How does a nanobody grip a helical surface where small alanines and greasy leucines are mixed with charges of both signs? The nonpolar patches offer little to wrap around, and any charged group that gets covered needs a partner to make up for the water it loses. That was the problem posed by this site on a stress-response A/B barrel domain-containing protein from Alphaproteobacteria. Nothing was measured in a lab, so every structure and outcome here is computed.

Target sequence: MLLTRNRINRDVSAVTARPTLRHVVFFSAKDKADIPAIVEGLQLLSAIPHSTVFEVRQNNHRDALSSEVDVIVYAEFDSAEALSAYKADPLYEASIKAVRPLRDMRIAADF

Starting nanobody: EVQLVESGGGVVQPGGSLRLSCVASRIDFRESIMAWYRQTPGNQRDWLATINPLGIPRYADSVKGRFTVSRDNAKNTVYLQMNSLRPEDTALYYCRDLGTNYWGQGTLVTVSS

Numbering is sequential along each chain, without an antibody scheme. In the starting model, the binder's Ile33 (CDR1), Asn52 and Pro53 (CDR2) gathered around target Leu44, and its Leu54 lay against target Leu91. Framework Trp47 and CDR2 Thr50 rested on target Glu40, which also formed a salt bridge with binder Arg58. From CDR3, Arg96 paired with target Asp34, while Leu98 and Asn101 met target Ala98 and Leu102, respectively. Each variant was made from and compared with the best design so far, which I call the parent sequence.

Changing Arg30 to Ser in CDR1 and Leu98 to Phe in CDR3 was strongly disfavored by the calculation. Arg30 had made no lasting contact, whereas Leu98 had sat against target Ala98. The variant could not be docked with confidence. An aromatic ring may have been too bulky there, but the two replacements were not separated.

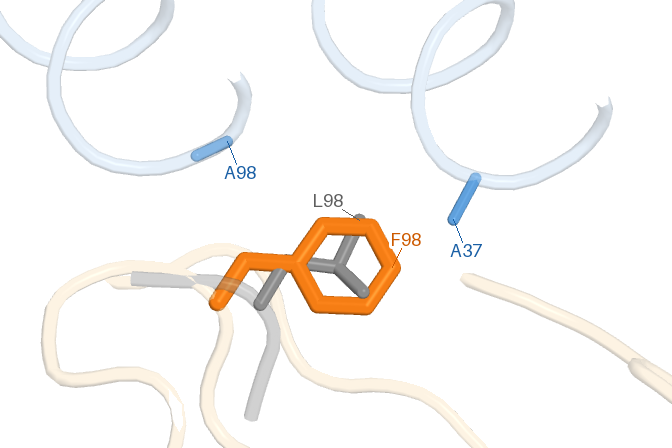
Leu98 to Phe near target Ala37 and Ala98, with the old side chain in gray, the new one in orange and target residues in blue. Only one of the repeated predictions is pictured each time, with dashes for its possible hydrogen bonds; only those that persist from model to model count as bonds in the text.

The calculation also heavily disfavored Leu98 to Gln with Gly99 to Arg, both in CDR3, and found no reliable binding mode. Glutamine put a polar amide where leucine had covered target Ala98. Gly99 had only grazed target Lys97 and Ala98, and arginine would have brought bulk and a like charge toward that lysine. Either could have been responsible.

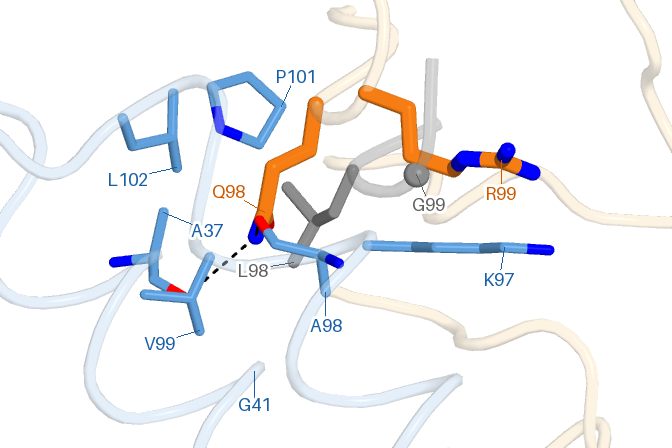
Leu98 to Gln and Gly99 to Arg, with target residues including Lys97, Ala98 and Pro101.

Ile33 to Leu in CDR1, together with Pro53 to Asp in CDR2, was favored by the calculation. Both old residues had leaned on target Leu44. Now the nanobody shifted, so that Leu33 lay against target Ala98 and Asp53 formed a salt bridge with target Lys97. The framework gained contacts too: Tyr37 hydrogen-bonded to target Asp34, Gln44 met target Ala33, and Trp47 reached target Ala37. In exchange, the binder's Thr50 lost Glu40, its Asn52 lost its packing on Leu44, and its Arg58 lost Gln43. The new charge pair plausibly helped anchor this arrangement, though neither replacement can be credited alone. This became the parent sequence.

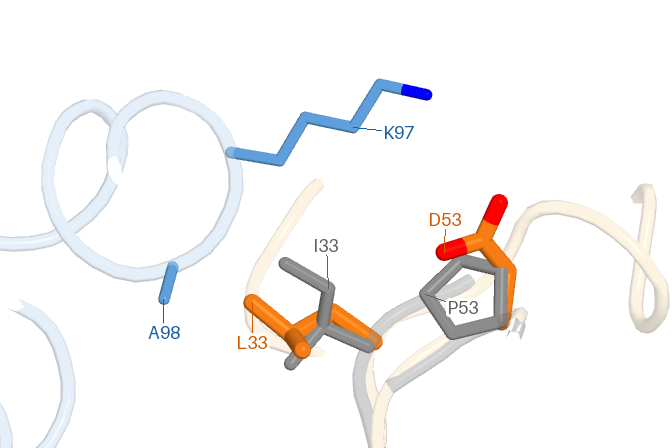
Ile33 to Leu and Pro53 to Asp beside target Lys97 and Ala98, with the old binder laid onto the new pose.

Arg58 to Gln, in CDR2, was sharply disfavored. The arginine had packed against target Glu40 and Leu44, hydrogen-bonded to the Glu40 backbone and formed a salt bridge with its carboxylate. Glutamine kept everything except the salt bridge. That makes this an unusually clean comparison, and it suggests that the positive charge itself mattered.

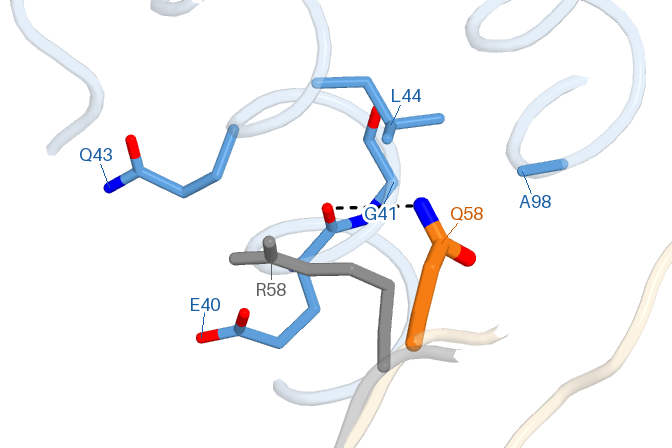
Arg58 to Gln, with target residues including Glu40, Gln43 and Leu44.

Elsewhere in CDR2, Ile56 to Asp was disfavored by a wide margin. The isoleucine had only brushed target Leu44 and Leu91, yet without it the model found no convincing placement. A carboxylate is costly to strip of water, and two leucines would have offered it nothing in return.

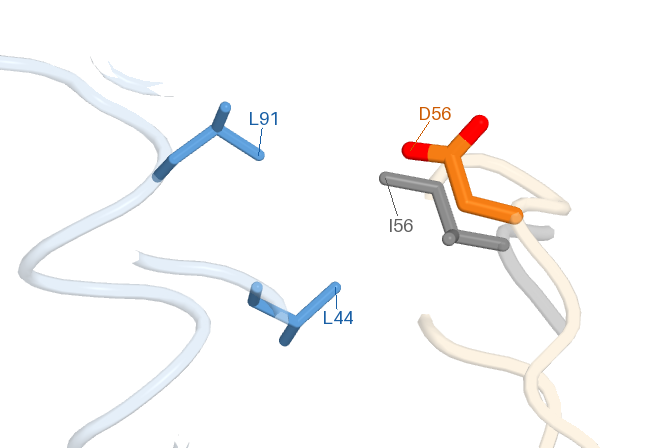
Ile56 to Asp near target Leu44 and Leu91.

Leu33 to Tyr, combined with Gly99 to Trp, was strongly disfavored by the calculation. Binder Leu33 had rested on target Ala98, and Gly99 had been just within reach of target Pro101. With two large rings added, no dependable complex emerged. Crowding is a reasonable guess, at either position or both.

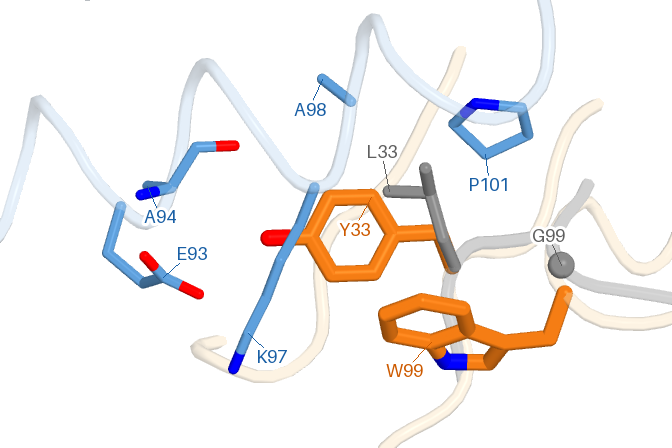
Leu33 to Tyr and Gly99 to Trp overlaid on the earlier pose, with target residues including Lys97, Ala98 and Pro101.

Leu33 to Gly on its own was heavily disfavored as well, and left the docking uncertain. Glycine removed the side chain that had covered target Ala98 and made the backbone more flexible. The position apparently needed some nonpolar bulk.

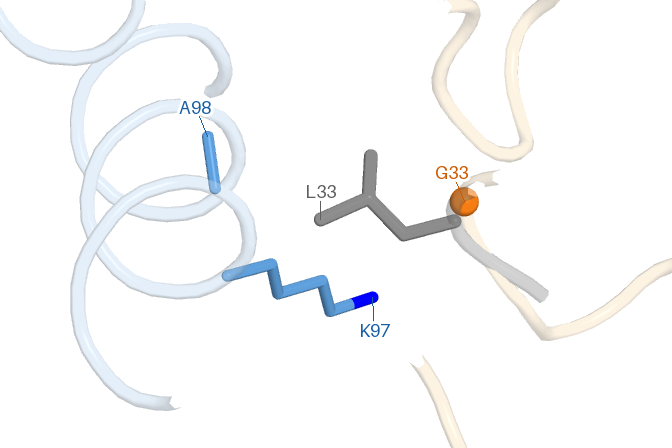
Leu33 to Gly overlaid on the earlier pose, beside target Lys97 and Ala98.

The calculation strongly disfavored Asn52 to Lys in CDR2. The asparagine had been in marginal contact with target Ala94, and the lysine variant had no trustworthy pose. A long cationic side chain may have fitted poorly so near target Lys97, or competed with it for the binder's Asp53.

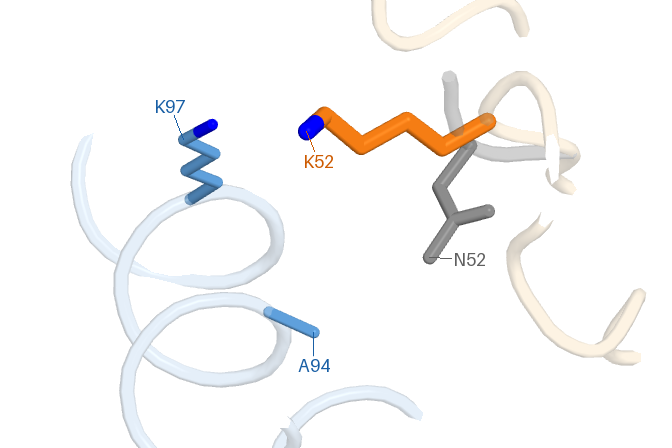
Asn52 to Lys overlaid on the earlier pose, near target Ala94 and Lys97.

A CDR3 variant carrying Arg96 to Ser and Gly99 to Asn was markedly disfavored. Serine could not reproduce the arginine's salt bridge with target Asp34, and asparagine added a side chain where glycine had skimmed target Pro101. The model could not settle on a complex. The lost charge pair is the more obvious suspect, although this variant did not isolate it.

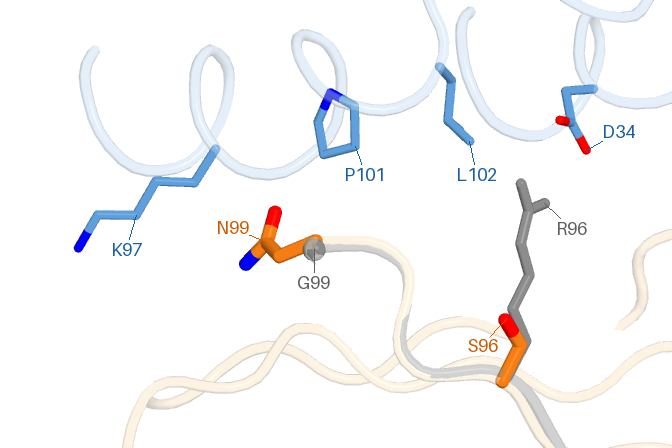
Arg96 to Ser and Gly99 to Asn overlaid on the earlier pose, with target Asp34, Lys97, Pro101 and Leu102.

Gly55 to Asn, in CDR2, was favored by the calculation. Neither residue made a steady contact with the target, and the one gain lay elsewhere, with binder Leu33 now packing against target Lys97 as well as Ala98. Asparagine tolerates many of the turn conformations that glycine adopts while being less flexible, so it may have steadied the loop, but the contacts do not establish a cause. Asn55 was carried forward in the new parent sequence, alongside Leu33 and Asp53.

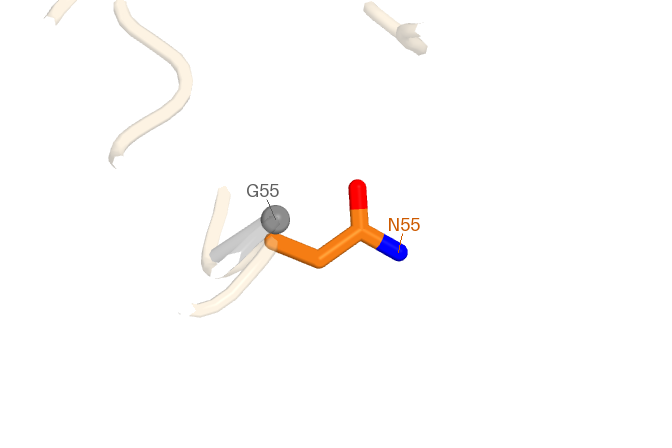
Gly55 to Asn, with no target residue close enough to be drawn.

Asn52 to Ser was disfavored, though less severely than lysine had been. Asparagine had lightly touched target Leu44 and Ala94, and the shorter serine kept no regular contact. Taken together, the two replacements suggest that a neutral, medium-sized side chain suited this spot.

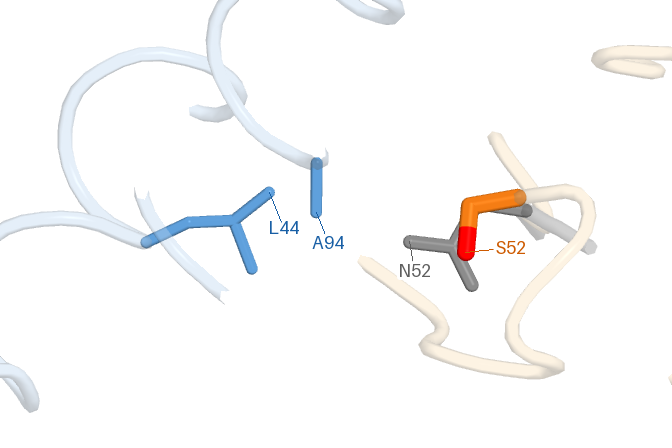
Asn52 to Ser near target Leu44 and Ala94.

Pairing Leu33 to Ile with Ile56 to Val looked conservative on paper and was strongly disfavored. Binder Ile33 kept the contact with target Lys97 but lost Ala98. Val56 packed against target Leu44, where isoleucine had merely grazed Leu44 and Leu91. Branching closer to the backbone may have kept Ile33 from reaching the alanine, but the valine could share the blame.

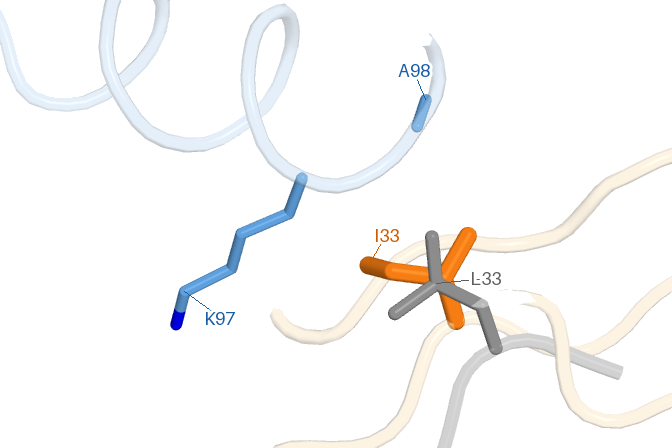
Leu33 to Ile beside target Lys97 and Ala98.

Leu54 to Val, in CDR2, was also disfavored by a large margin, with no confident placement of the nanobody. The leucine had made only glancing contact with target Ala94, which hardly explains so large an effect. A beta-branched residue may have disturbed the turn next to Asp53.

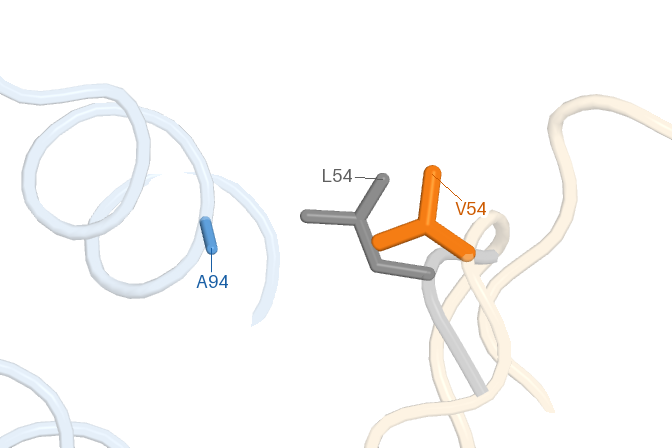
Leu54 to Val near target Ala94.

The calculation heavily disfavored Arg58 to Glu. This put a negative charge where arginine had paired with target Glu40 and lain against Leu44. Neutral glutamine had at least preserved the pose, whereas glutamate gave no reliable one, as might be expected from repulsion between carboxylates.

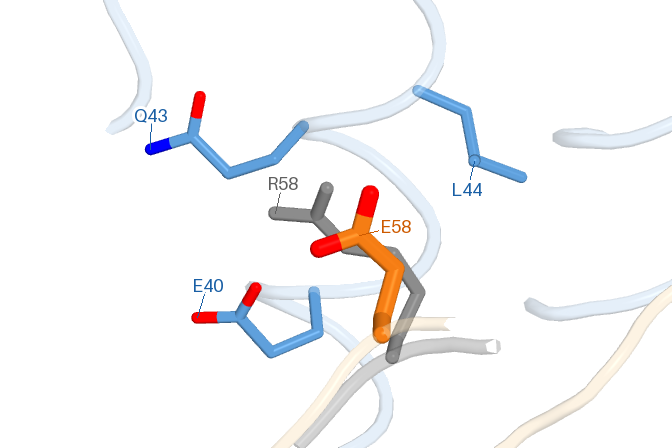
Arg58 to Glu beside target Glu40, Gln43 and Leu44.

Leu33 to Ile with Asp53 to Pro, which restored the starting residues while keeping Asn55, was strongly disfavored. The salt bridge to target Lys97 vanished, and the nanobody shifted so that both restored residues lay on target Leu44 again. Binder Asn52 regained Leu44 and Arg58 regained Gln43, while the framework lost its contacts with target Ala33, Asp34 and Ala37. This mirrored the earlier shift and supports the idea that positions 33 and 53, as a pair, decided how the binder sat.

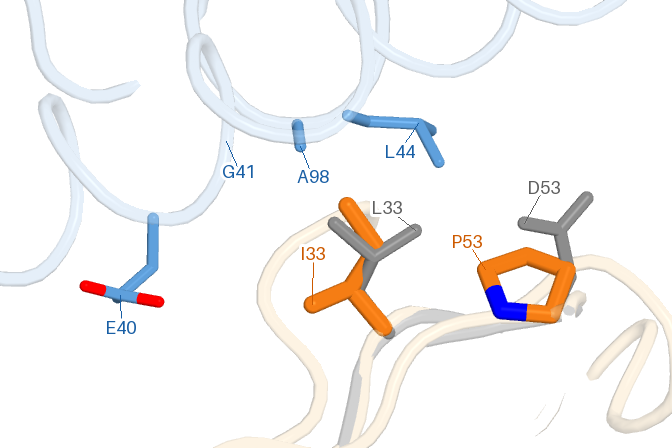
Leu33 to Ile and Asp53 to Pro, with the old binder laid onto the new pose, near target Glu40, Leu44 and Ala98.

Arg30 to Ser plus Leu33 to Phe, both in CDR1, was sharply disfavored by the calculation and yielded no credible complex. Arg30 still had no steady partner, while Leu33 had been packed against target Lys97 and Ala98. That pointed toward the phenylalanine without proving it responsible.

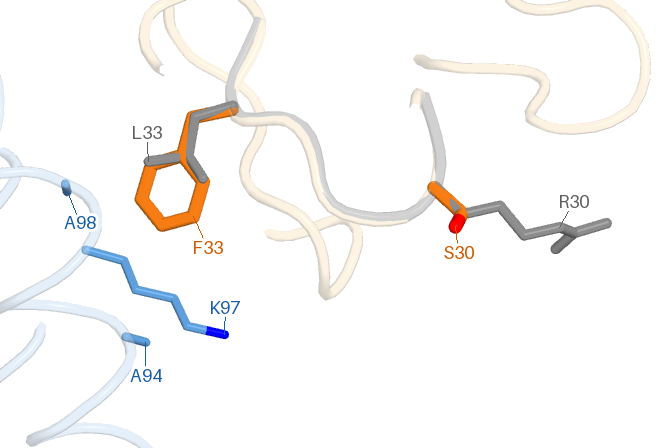
Arg30 to Ser and Leu33 to Phe overlaid on the earlier pose, with target Ala94, Lys97 and Ala98.

As a single replacement, Arg96 to Asn was strongly disfavored. The short, neutral amide could not replace the salt bridge to target Asp34, and the docking became unreliable. Losing this arginine was therefore costly even with Gly99 untouched.

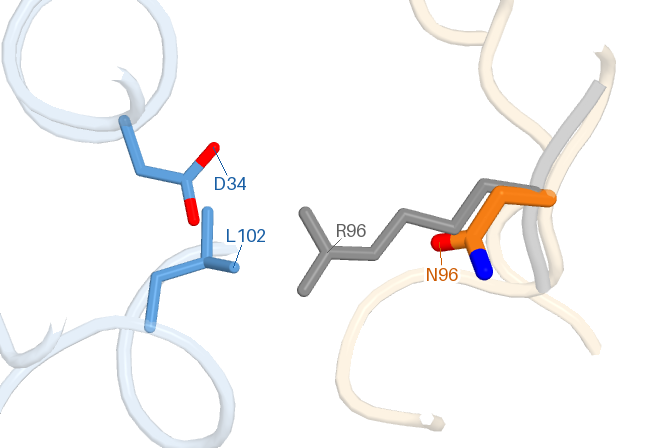
Arg96 to Asn overlaid on the earlier pose, near target Asp34 and Leu102.

Arg58 to Trp was disfavored by a wide margin. Tryptophan offered plenty of nonpolar surface for target Leu44 but no charge for Glu40, and no confident complex formed in the model. Its rigid bulk may have added to the trouble, but what all three replacements here shared was the loss of the cation.

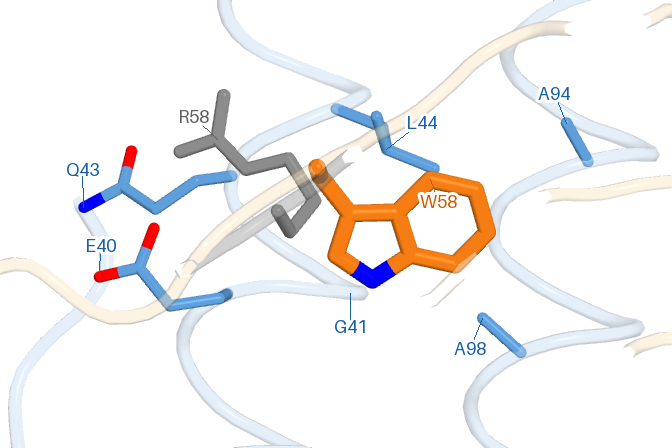
Arg58 to Trp, with target residues including Glu40, Gln43 and Leu44.

The calculation strongly disfavored Leu33 to Phe by itself, again without a dependable pose. The ring was thus enough to do the damage without Ser30. Presumably it could not fit against target Lys97 and Ala98 as leucine had, which would also be consistent with the tyrosine variant.

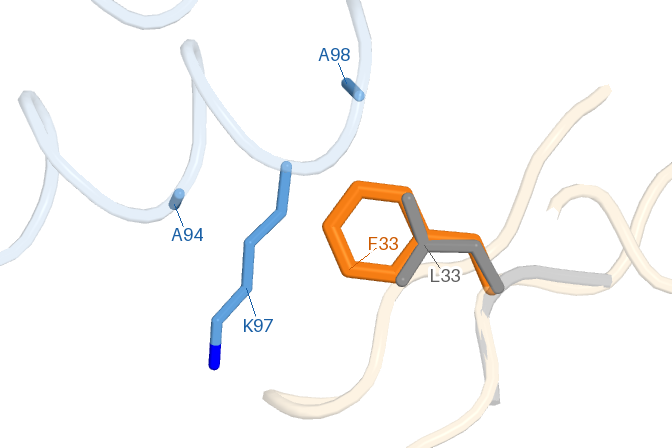
Leu33 to Phe overlaid on the earlier pose, near target Ala94, Lys97 and Ala98.

The best design overall carried Ile33 to Leu, Pro53 to Asp and Gly55 to Asn. It was strongly favored over the starting nanobody, and its interface was predicted with confidence.

Final nanobody: EVQLVESGGGVVQPGGSLRLSCVASRIDFRESLMAWYRQTPGNQRDWLATINDLNIPRYADSVKGRFTVSRDNAKNTVYLQMNSLRPEDTALYYCRDLGTNYWGQGTLVTVSS

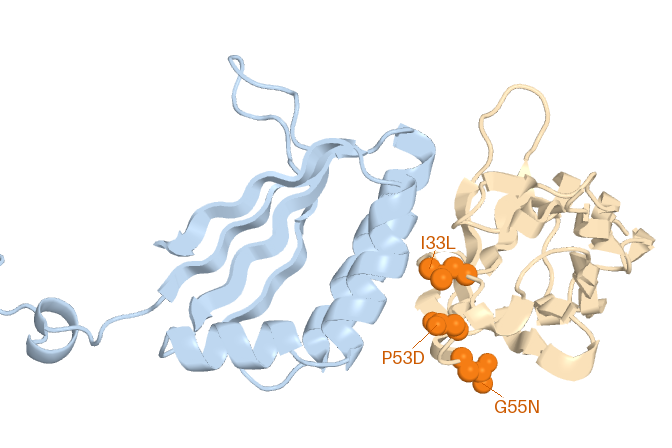
The whole final complex, with the target in pale blue, the binder in pale orange and the side chains that differ from the start as orange spheres.

For this target, the predictions favor complementary charges around a modest nonpolar contact. That means arginine at binder position 58 for target Glu40, arginine at 96 for Asp34, and aspartate at 53 for Lys97, the last tested only together with position 33. At 33 they favor leucine, lying against target Lys97 and Ala98. In the rest of CDR2 they favor Asn52, Leu54, Asn55 and a nonpolar residue at 56, even though these touched the target lightly or not at all.

The framework supplied the remaining modelled contacts, none of them tested by replacement: Tyr37 with target Asp34, Gln44 with Ala33, Trp47 with Pro36, Ala37 and Glu40, and Lys64 in a salt bridge with Glu40. Binder Asp61 remained a like charge close to that glutamate. The predictions argue against giving up either interface arginine, putting glycine or an aromatic ring at 33, or introducing lysine at 52 or an acid at 56 or 58.